# A helical minibinder on a NIF family HAD-type phosphatase

The starting design is a 77-residue minibinder whose two helices lie against a loop-rich surface of its target, a NIF family HAD-type phosphatase from Gammaproteobacteria.

Target sequence: MNSNKLKSSYEFSIAPNSVLALDLEGTLISNAMSQIPRPNLHPFLTNCKQAFQRIVIFTAINEERFRKIAILLSDEGAAPEWFKDLEYINWSGEHKDLNFIPNSNMSRTILVDDRVEYIQPSQIDYWLYIPEFAPPYPGADNELNLLWEKLLKRHSDLMK

Starting design: MKLSKEAKETLEGYKQEQKEAIERARTRFEFFTKGMSPEEKAIKLKELEEKIAAVREYYKQQMEKYLEKVKEEQKKQ

Structure prediction before any mutation:
């Protein structure tokens, strides 16, 4: 309701010991094949960098593939240059268990993912849902801006 | 028209991507409609059917565009 702040990049205080874990396919991009950046990707990532102490990539795509995609996105200006250098989380099994994130405090971690089937049931409170970026990949998709508003609330809570 | 190995693999990639997108839509439908009344679920089912139709149309267009590009490239050779 009360959104009197600009949505462009702000300087924020970094939330201490925070971890923002980001899914790739269906969340930030279409998929590994088409590699269409979700609308507002660059300003979204820029805002996240200014607010969270660690940003990690938590995806079913292997690390080599992620790095190649990230380089292409950065080269075309769709993602910041540092995106290709984000920490990649090695994981296995059916769920994105936050215990796979080394040296982290789960209560200060946020997992952003469009796929409910990846969420460890005991950790659902740390999940922040985003609707899938799905075919036909509309240019009017606004879900990253809406997600950022939710992240601002989580950031405020982490700063208390 | 004779399709190269690369063209056949690209078309198969689109077909696989379509299949997976539809499977995800159905999985999400089942998850988010759990516990809904039959009347509410019927509304969501209609929305699912429209989404699946849009996904199929999208990939049909992608494959048609790709095949037209291949035909034009073959004419130039």

Along binder helix 1, Tyr14 and Glu17 meet the target loop carrying Asn31 and Met33, Arg24 and Arg28 form salt bridges with target Glu132 and Asp114 respectively, and Phe31 and Phe32 rest against target Val116 and Tyr129. On helix 2, Val55, Tyr58 and Tyr59 gather around target Pro135.

All structures and changes in binding described here are computed, not measured. Each variant carries mutations in the binder and is compared with the parent, the best design up to that point.

## Aromatic and charged contacts along the helices

The first variant combines p.Tyr14Trp, at the contact with target Met33, and p.Lys51Gly, at a residue that only grazes target Glu132 and Ala134. The complex is predicted to be less tight than the parent's, and the binder cannot be placed reliably. The larger ring may fit poorly, or glycine may loosen helix 2; the effects cannot be separated.

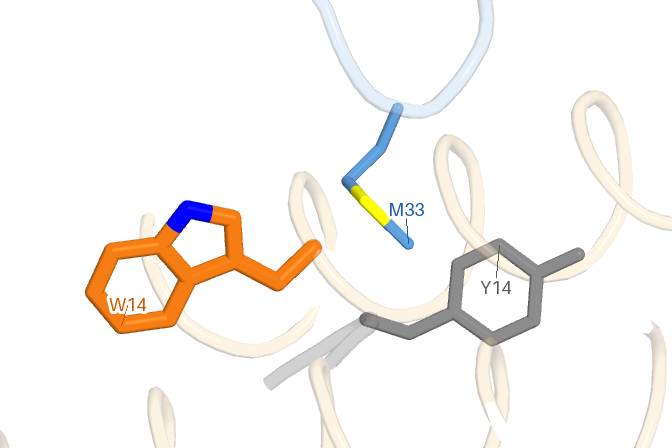
The p.Tyr14Trp site beside target Met33, with the old side chain gray, the new one orange and target residues blue. In every panel, a dashed line is a polar contact in that particular model; some don't hold up in repeat predictions, and the text doesn't count them.

The mutation p.Phe32Pro removes the ring lying against target Tyr129. The predicted binding is weakened relative to the parent, with no dependable pose. Proline gives up the aromatic contact and lacks a backbone amide hydrogen, so it may also distort helix 1.

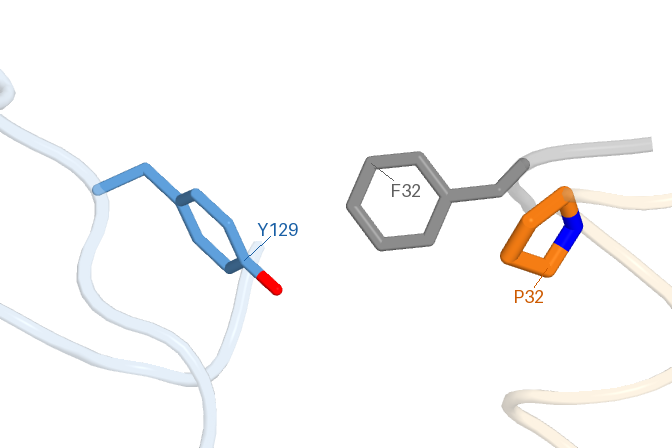
The p.Phe32Pro site with target Tyr129.

In p.Arg24His, the residue replaced lies along target Arg115 and pairs with target Glu132. This variant is expected to bind more loosely than the parent, and its placement is uncertain. Histidine, shorter and mostly neutral, is probably unable to maintain the salt bridge.

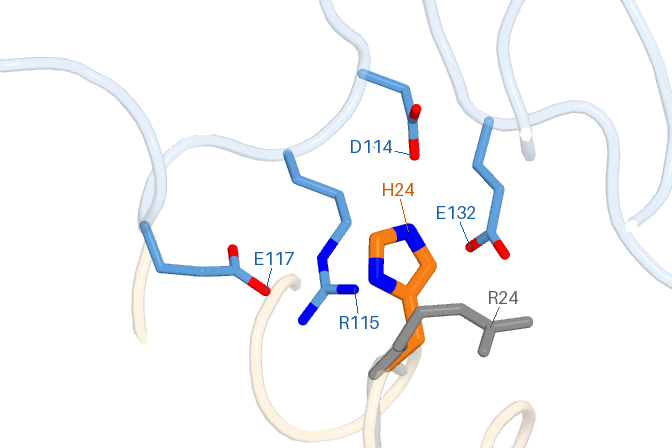
The p.Arg24His variant laid onto the parent's pose, near target Asp114, Arg115, Glu117 and Glu132.

Next, p.Tyr14Phe and p.Tyr59Arg alter the tyrosines touching target Met33 and Pro135 respectively. The modelled complex is less tight than the parent's and has no well-defined arrangement. One mutation removes a hydroxyl and the other replaces a ring with a flexible cation; either could be responsible.

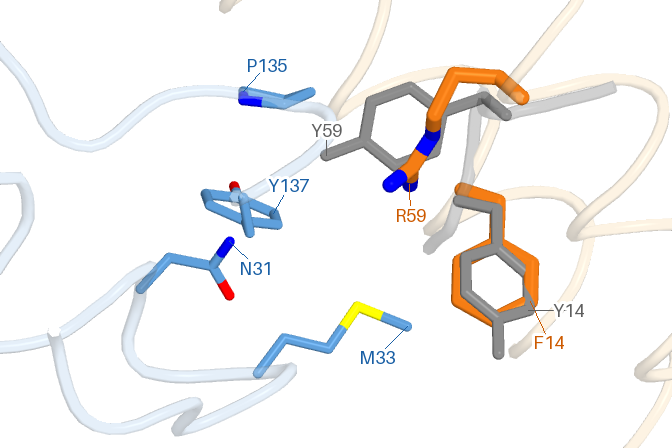
The p.Tyr14Phe and p.Tyr59Arg variant laid onto the parent's pose, with target Asn31, Met33, Pro135 and Tyr137.

The mutation p.Tyr58Leu replaces a ring that spans target Pro135, Pro136 and Tyr137. The prediction is for weaker binding than the parent's, again without a trustworthy pose. Proline rings stack well against aromatic faces, which leucine probably cannot imitate despite being hydrophobic.

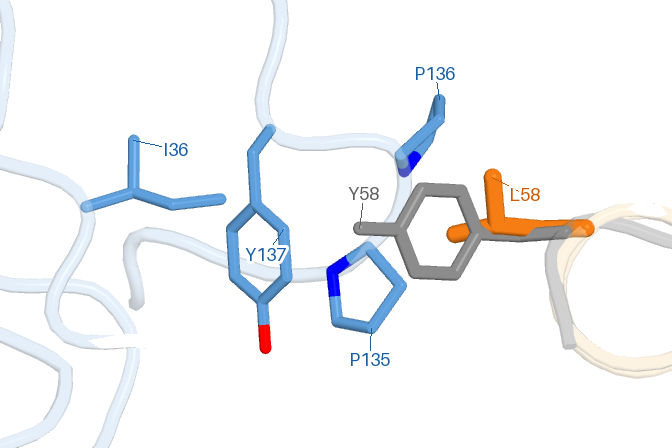
The p.Tyr58Leu variant laid onto the parent's pose, with target Ile36, Pro135, Pro136 and Tyr137.

Near the end of helix 2, p.Lys75Ala shortens a residue with no lasting target contact. Its computed binding is about the same as the parent's. Alanine also stays clear of the target, so the position appears to matter little, and the starting design remains the parent.

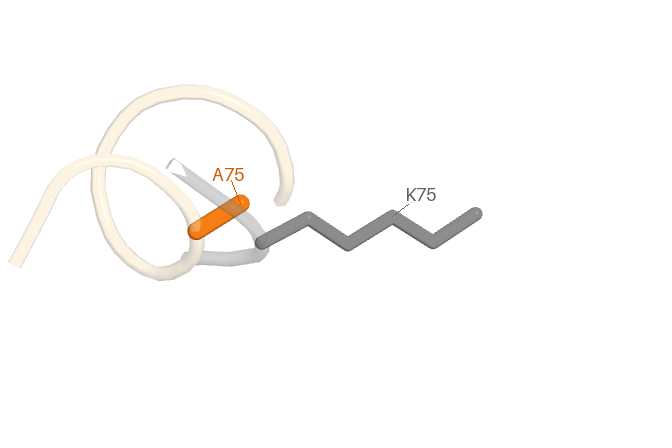
The p.Lys75Ala site, with no target residue close enough to be drawn.

## Around target Glu132 and Asn31

The mutation p.Arg28Lys changes a residue that touches target Glu132 and holds target Asp114 through a salt bridge and a backbone hydrogen bond. The complex is predicted to be far tighter than the parent's. Lys28 loses the hydrogen bond but forms salt bridges with both acidic residues, suggesting that its compact ammonium group suits this spot better than a broad guanidinium. This variant becomes the parent.

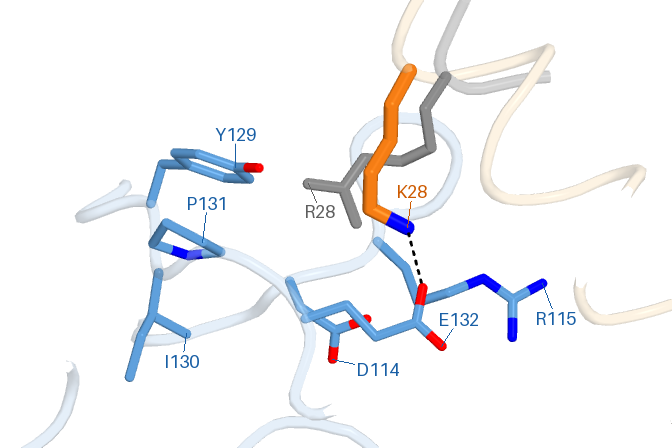
The p.Arg28Lys site among target Asp114, Arg115, Tyr129, Ile130, Pro131 and Glu132.

In this parent, Glu17 only brushes target Asn31 and Met33, and p.Glu17Phe makes it aromatic. Predicted binding is essentially unchanged. Phe17 settles against the methionine, but this peripheral contact seems to add little, and the mutation is not kept.

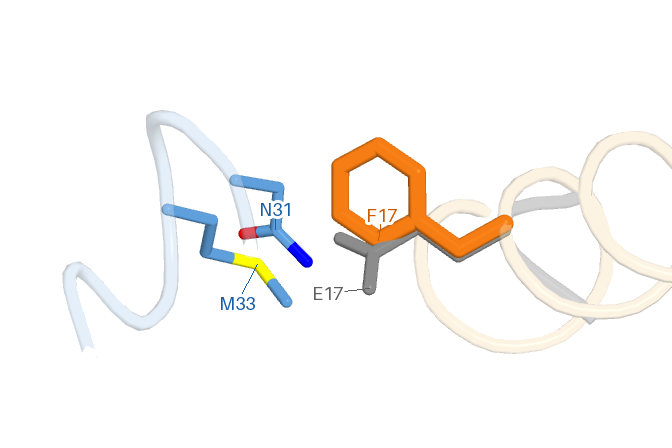
The p.Glu17Phe site with target Asn31 and Met33.

Two mutations then arrive together: p.Ala21Tyr, where alanine makes no steady contact, and p.Phe31Tyr, where the ring touches target Val116 and Trp127. The variant is expected to bind more tightly than the parent. Tyr21 lies against target Glu132, Ala134 and Pro135 and hydrogen-bonds to target Asn31 and Tyr137. Tyr31 keeps the same neighbours, while Lys28 loses its bridge to target Asp114. The new contacts point to Tyr21, although this variant alone cannot assign the credit. Both mutations pass into the new parent.

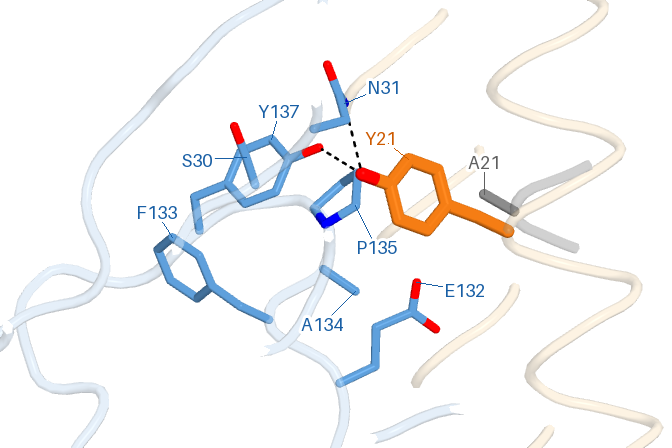
The p.Ala21Tyr site with target Ser30, Asn31, Glu132, Phe133, Ala134, Pro135 and Tyr137.

## The proline loop and the hydrophobic patch

The mutation p.Tyr59Val removes a ring resting on target Pro135. The modelled complex is far less tight than the parent's. Val59 makes no steady contact, and Tyr21 loses both its hydrogen bonding and its hold on the proline. Binder Val55 now touches that proline and Lys28 regains target Asp114, apparently without compensating. Tyr59 may therefore help to position Tyr21.

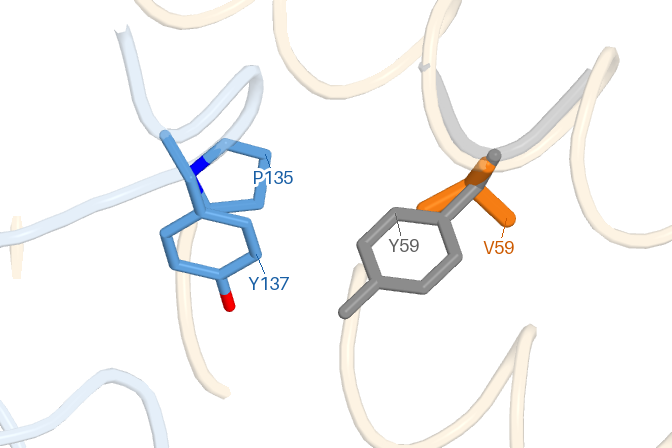
The p.Tyr59Val site with target Pro135 and Tyr137.

Phe32 now contacts both Val116 and Tyr129 of the target, and p.Phe32Val makes it smaller. Predicted binding is greatly weakened relative to the parent, and no reliable pose emerges. Valine probably covers too little of the patch, and its branching is also unfavorable in a helix.

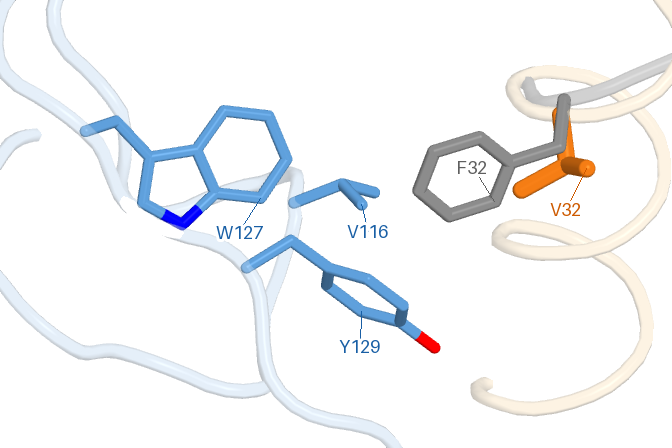
The p.Phe32Val variant laid onto the parent's pose, with target Val116, Trp127 and Tyr129.

Another variant joins p.Glu17Asp, at the light contact with target Asn31 and Met33, to p.Tyr59Trp, over target Pro135. It is expected to be far looser than the parent. Asp17 falls out of contact and Trp59 still touches the proline, but Tyr21 loses the same interactions as with Val59, while Lys28 again reaches target Asp114. The repetition suggests that position 59 needs tyrosine's particular shape or hydroxyl, though Asp17 may share the blame.

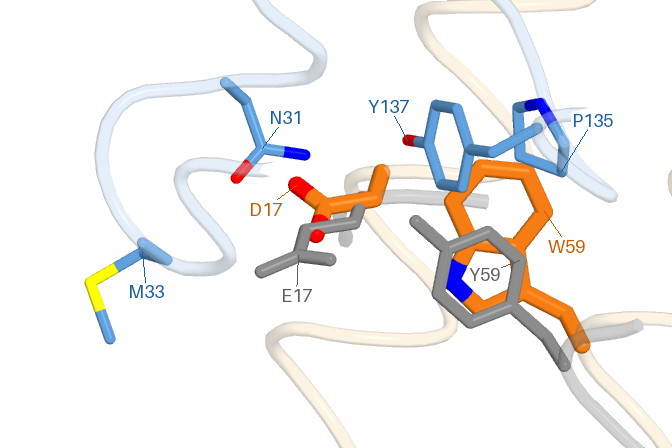
The p.Glu17Asp and p.Tyr59Trp sites with target Asn31, Met33, Pro135 and Tyr137.

The mutation p.Tyr31Ile replaces the ring against target Val116 and Trp127. The complex is predicted to be much less tight than the parent's. Ile31 has no stable partner, Phe32 leaves target Val116 and Tyr129, and Arg24 no longer lies snugly against target Glu132, although Tyr14 picks up target Met33. Without the ring, this end of helix 1 seems to lose its seating.

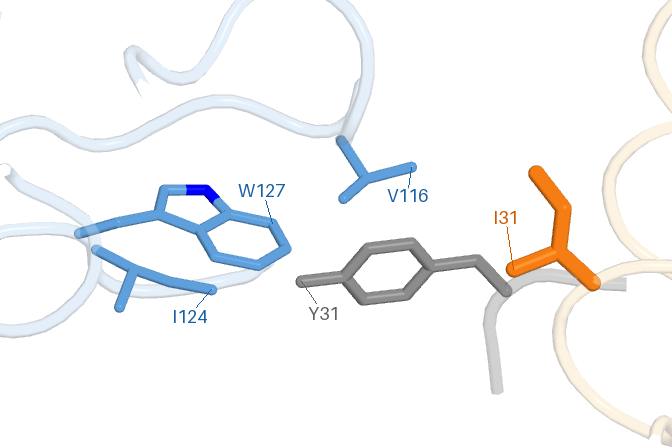
The p.Tyr31Ile site with target Val116, Ile124 and Trp127.

The mutation p.Phe32Pro recurs on the present parent, where the phenylalanine covers target Val116 and Tyr129. Computed binding is sharply weakened. Pro32 makes no lasting contact, and Tyr31 comes away from target Val116 and Trp127. The neighbouring binder rings appear to depend on each other, and a distorted helix may add to the loss.

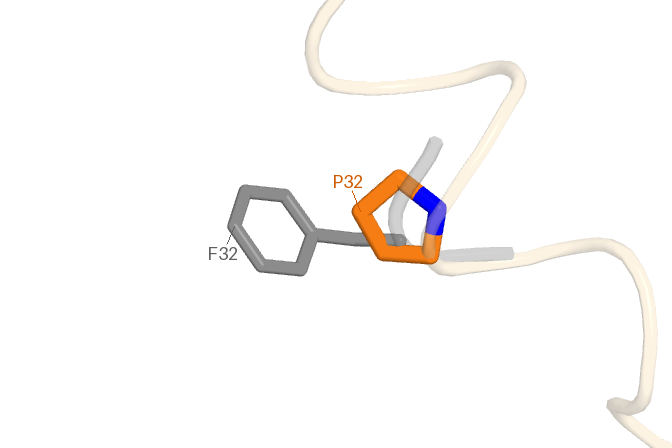
The p.Phe32Pro site, with the parent laid onto the variant's pose and no target residue close enough to be drawn.

The reversion p.Tyr31Phe takes the hydroxyl off the ring beside target Val116 and Trp127. Its predicted binding is about equal to that of the parent, which is retained. Phe31 keeps the same contacts, so the ring seems to be what matters. This also identifies p.Ala21Tyr as the likely source of the earlier paired gain.

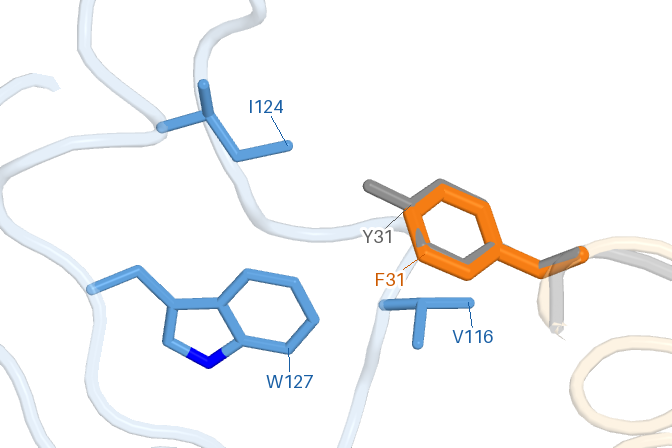
The p.Tyr31Phe site with target Val116, Ile124 and Trp127.

## The acidic centre and the loop's edge

The reversion p.Lys28Arg, at a residue touching target Tyr129 and bridging to target Glu132, is paired with p.Ala54Glu, where alanine skims target Pro136. The modelled complex is far less tight than the parent's. Arg28 keeps the lysine's partners and Glu54 meets the proline. Binder Tyr14 gains target Met33, and Lys51 and Val55 engage target Pro135. However, Tyr21 loses its hydrogen bonds and Arg24 sits less closely against target Glu132. The result agrees with the earlier preference for lysine, but Glu54 may also contribute.

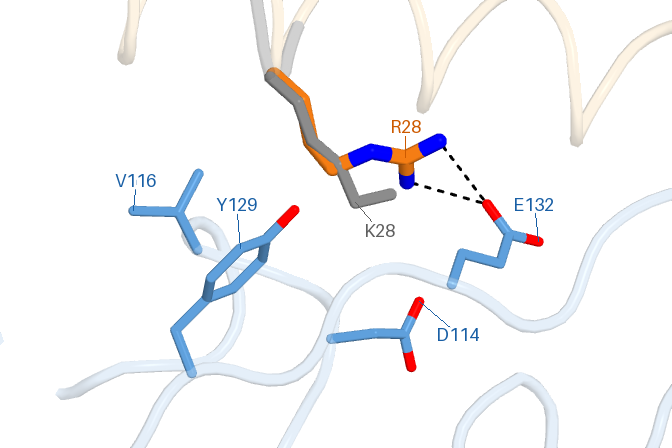
The p.Lys28Arg site with target Asp114, Val116, Tyr129 and Glu132.

## What the target asks of a binder

The best design carries p.Ala21Tyr, p.Arg28Lys and p.Phe31Tyr. It is predicted to bind far more tightly than the starting design, with a confidently modelled interface.

Final design: MKLSKEAKETLEGYKQEQKEYIERARTKFEYFTKGMSPEEKAIKLKELEEKIAAVREYYKQQMEKYLEKVKEEQKKQ

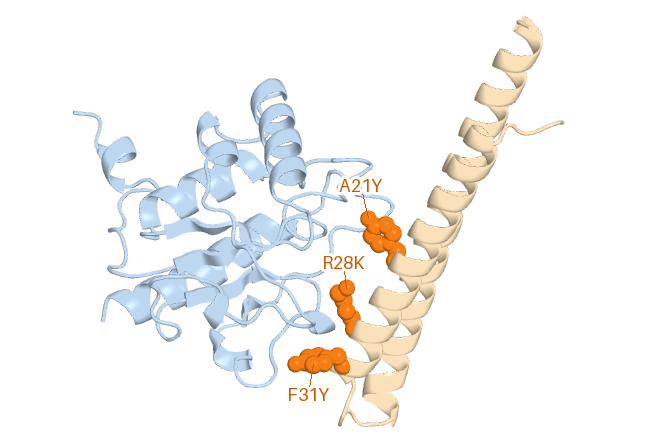
The whole final complex, with the target pale blue, the binder pale orange and side chains that differ from the start as orange spheres.

The predictions favor a positively charged centre flanked by aromatic rings. Binder Arg24 and Lys28 both pair with target Glu132. Arginine is preferred to histidine at 24, despite the like charge of nearby target Arg115, and lysine is preferred to arginine at 28.

On one side, the target's Val116, Trp127 and Tyr129 call for phenylalanine or tyrosine at binder position 31 and phenylalanine at 32. On the other, the target loop around Pro135 favors tyrosines at 21, 58 and 59, with Tyr21 also hydrogen-bonding to target Asn31 and Tyr137. Binder position 75 tolerates alanine, and a ring at 17 brings no clear predicted gain.

The changes to avoid are aliphatic replacements for the rings at 31, 32, 58 and 59, proline at 32, and mutations that displace Tyr21. In these models, contacts gained at the margins do not make up for disturbing that core.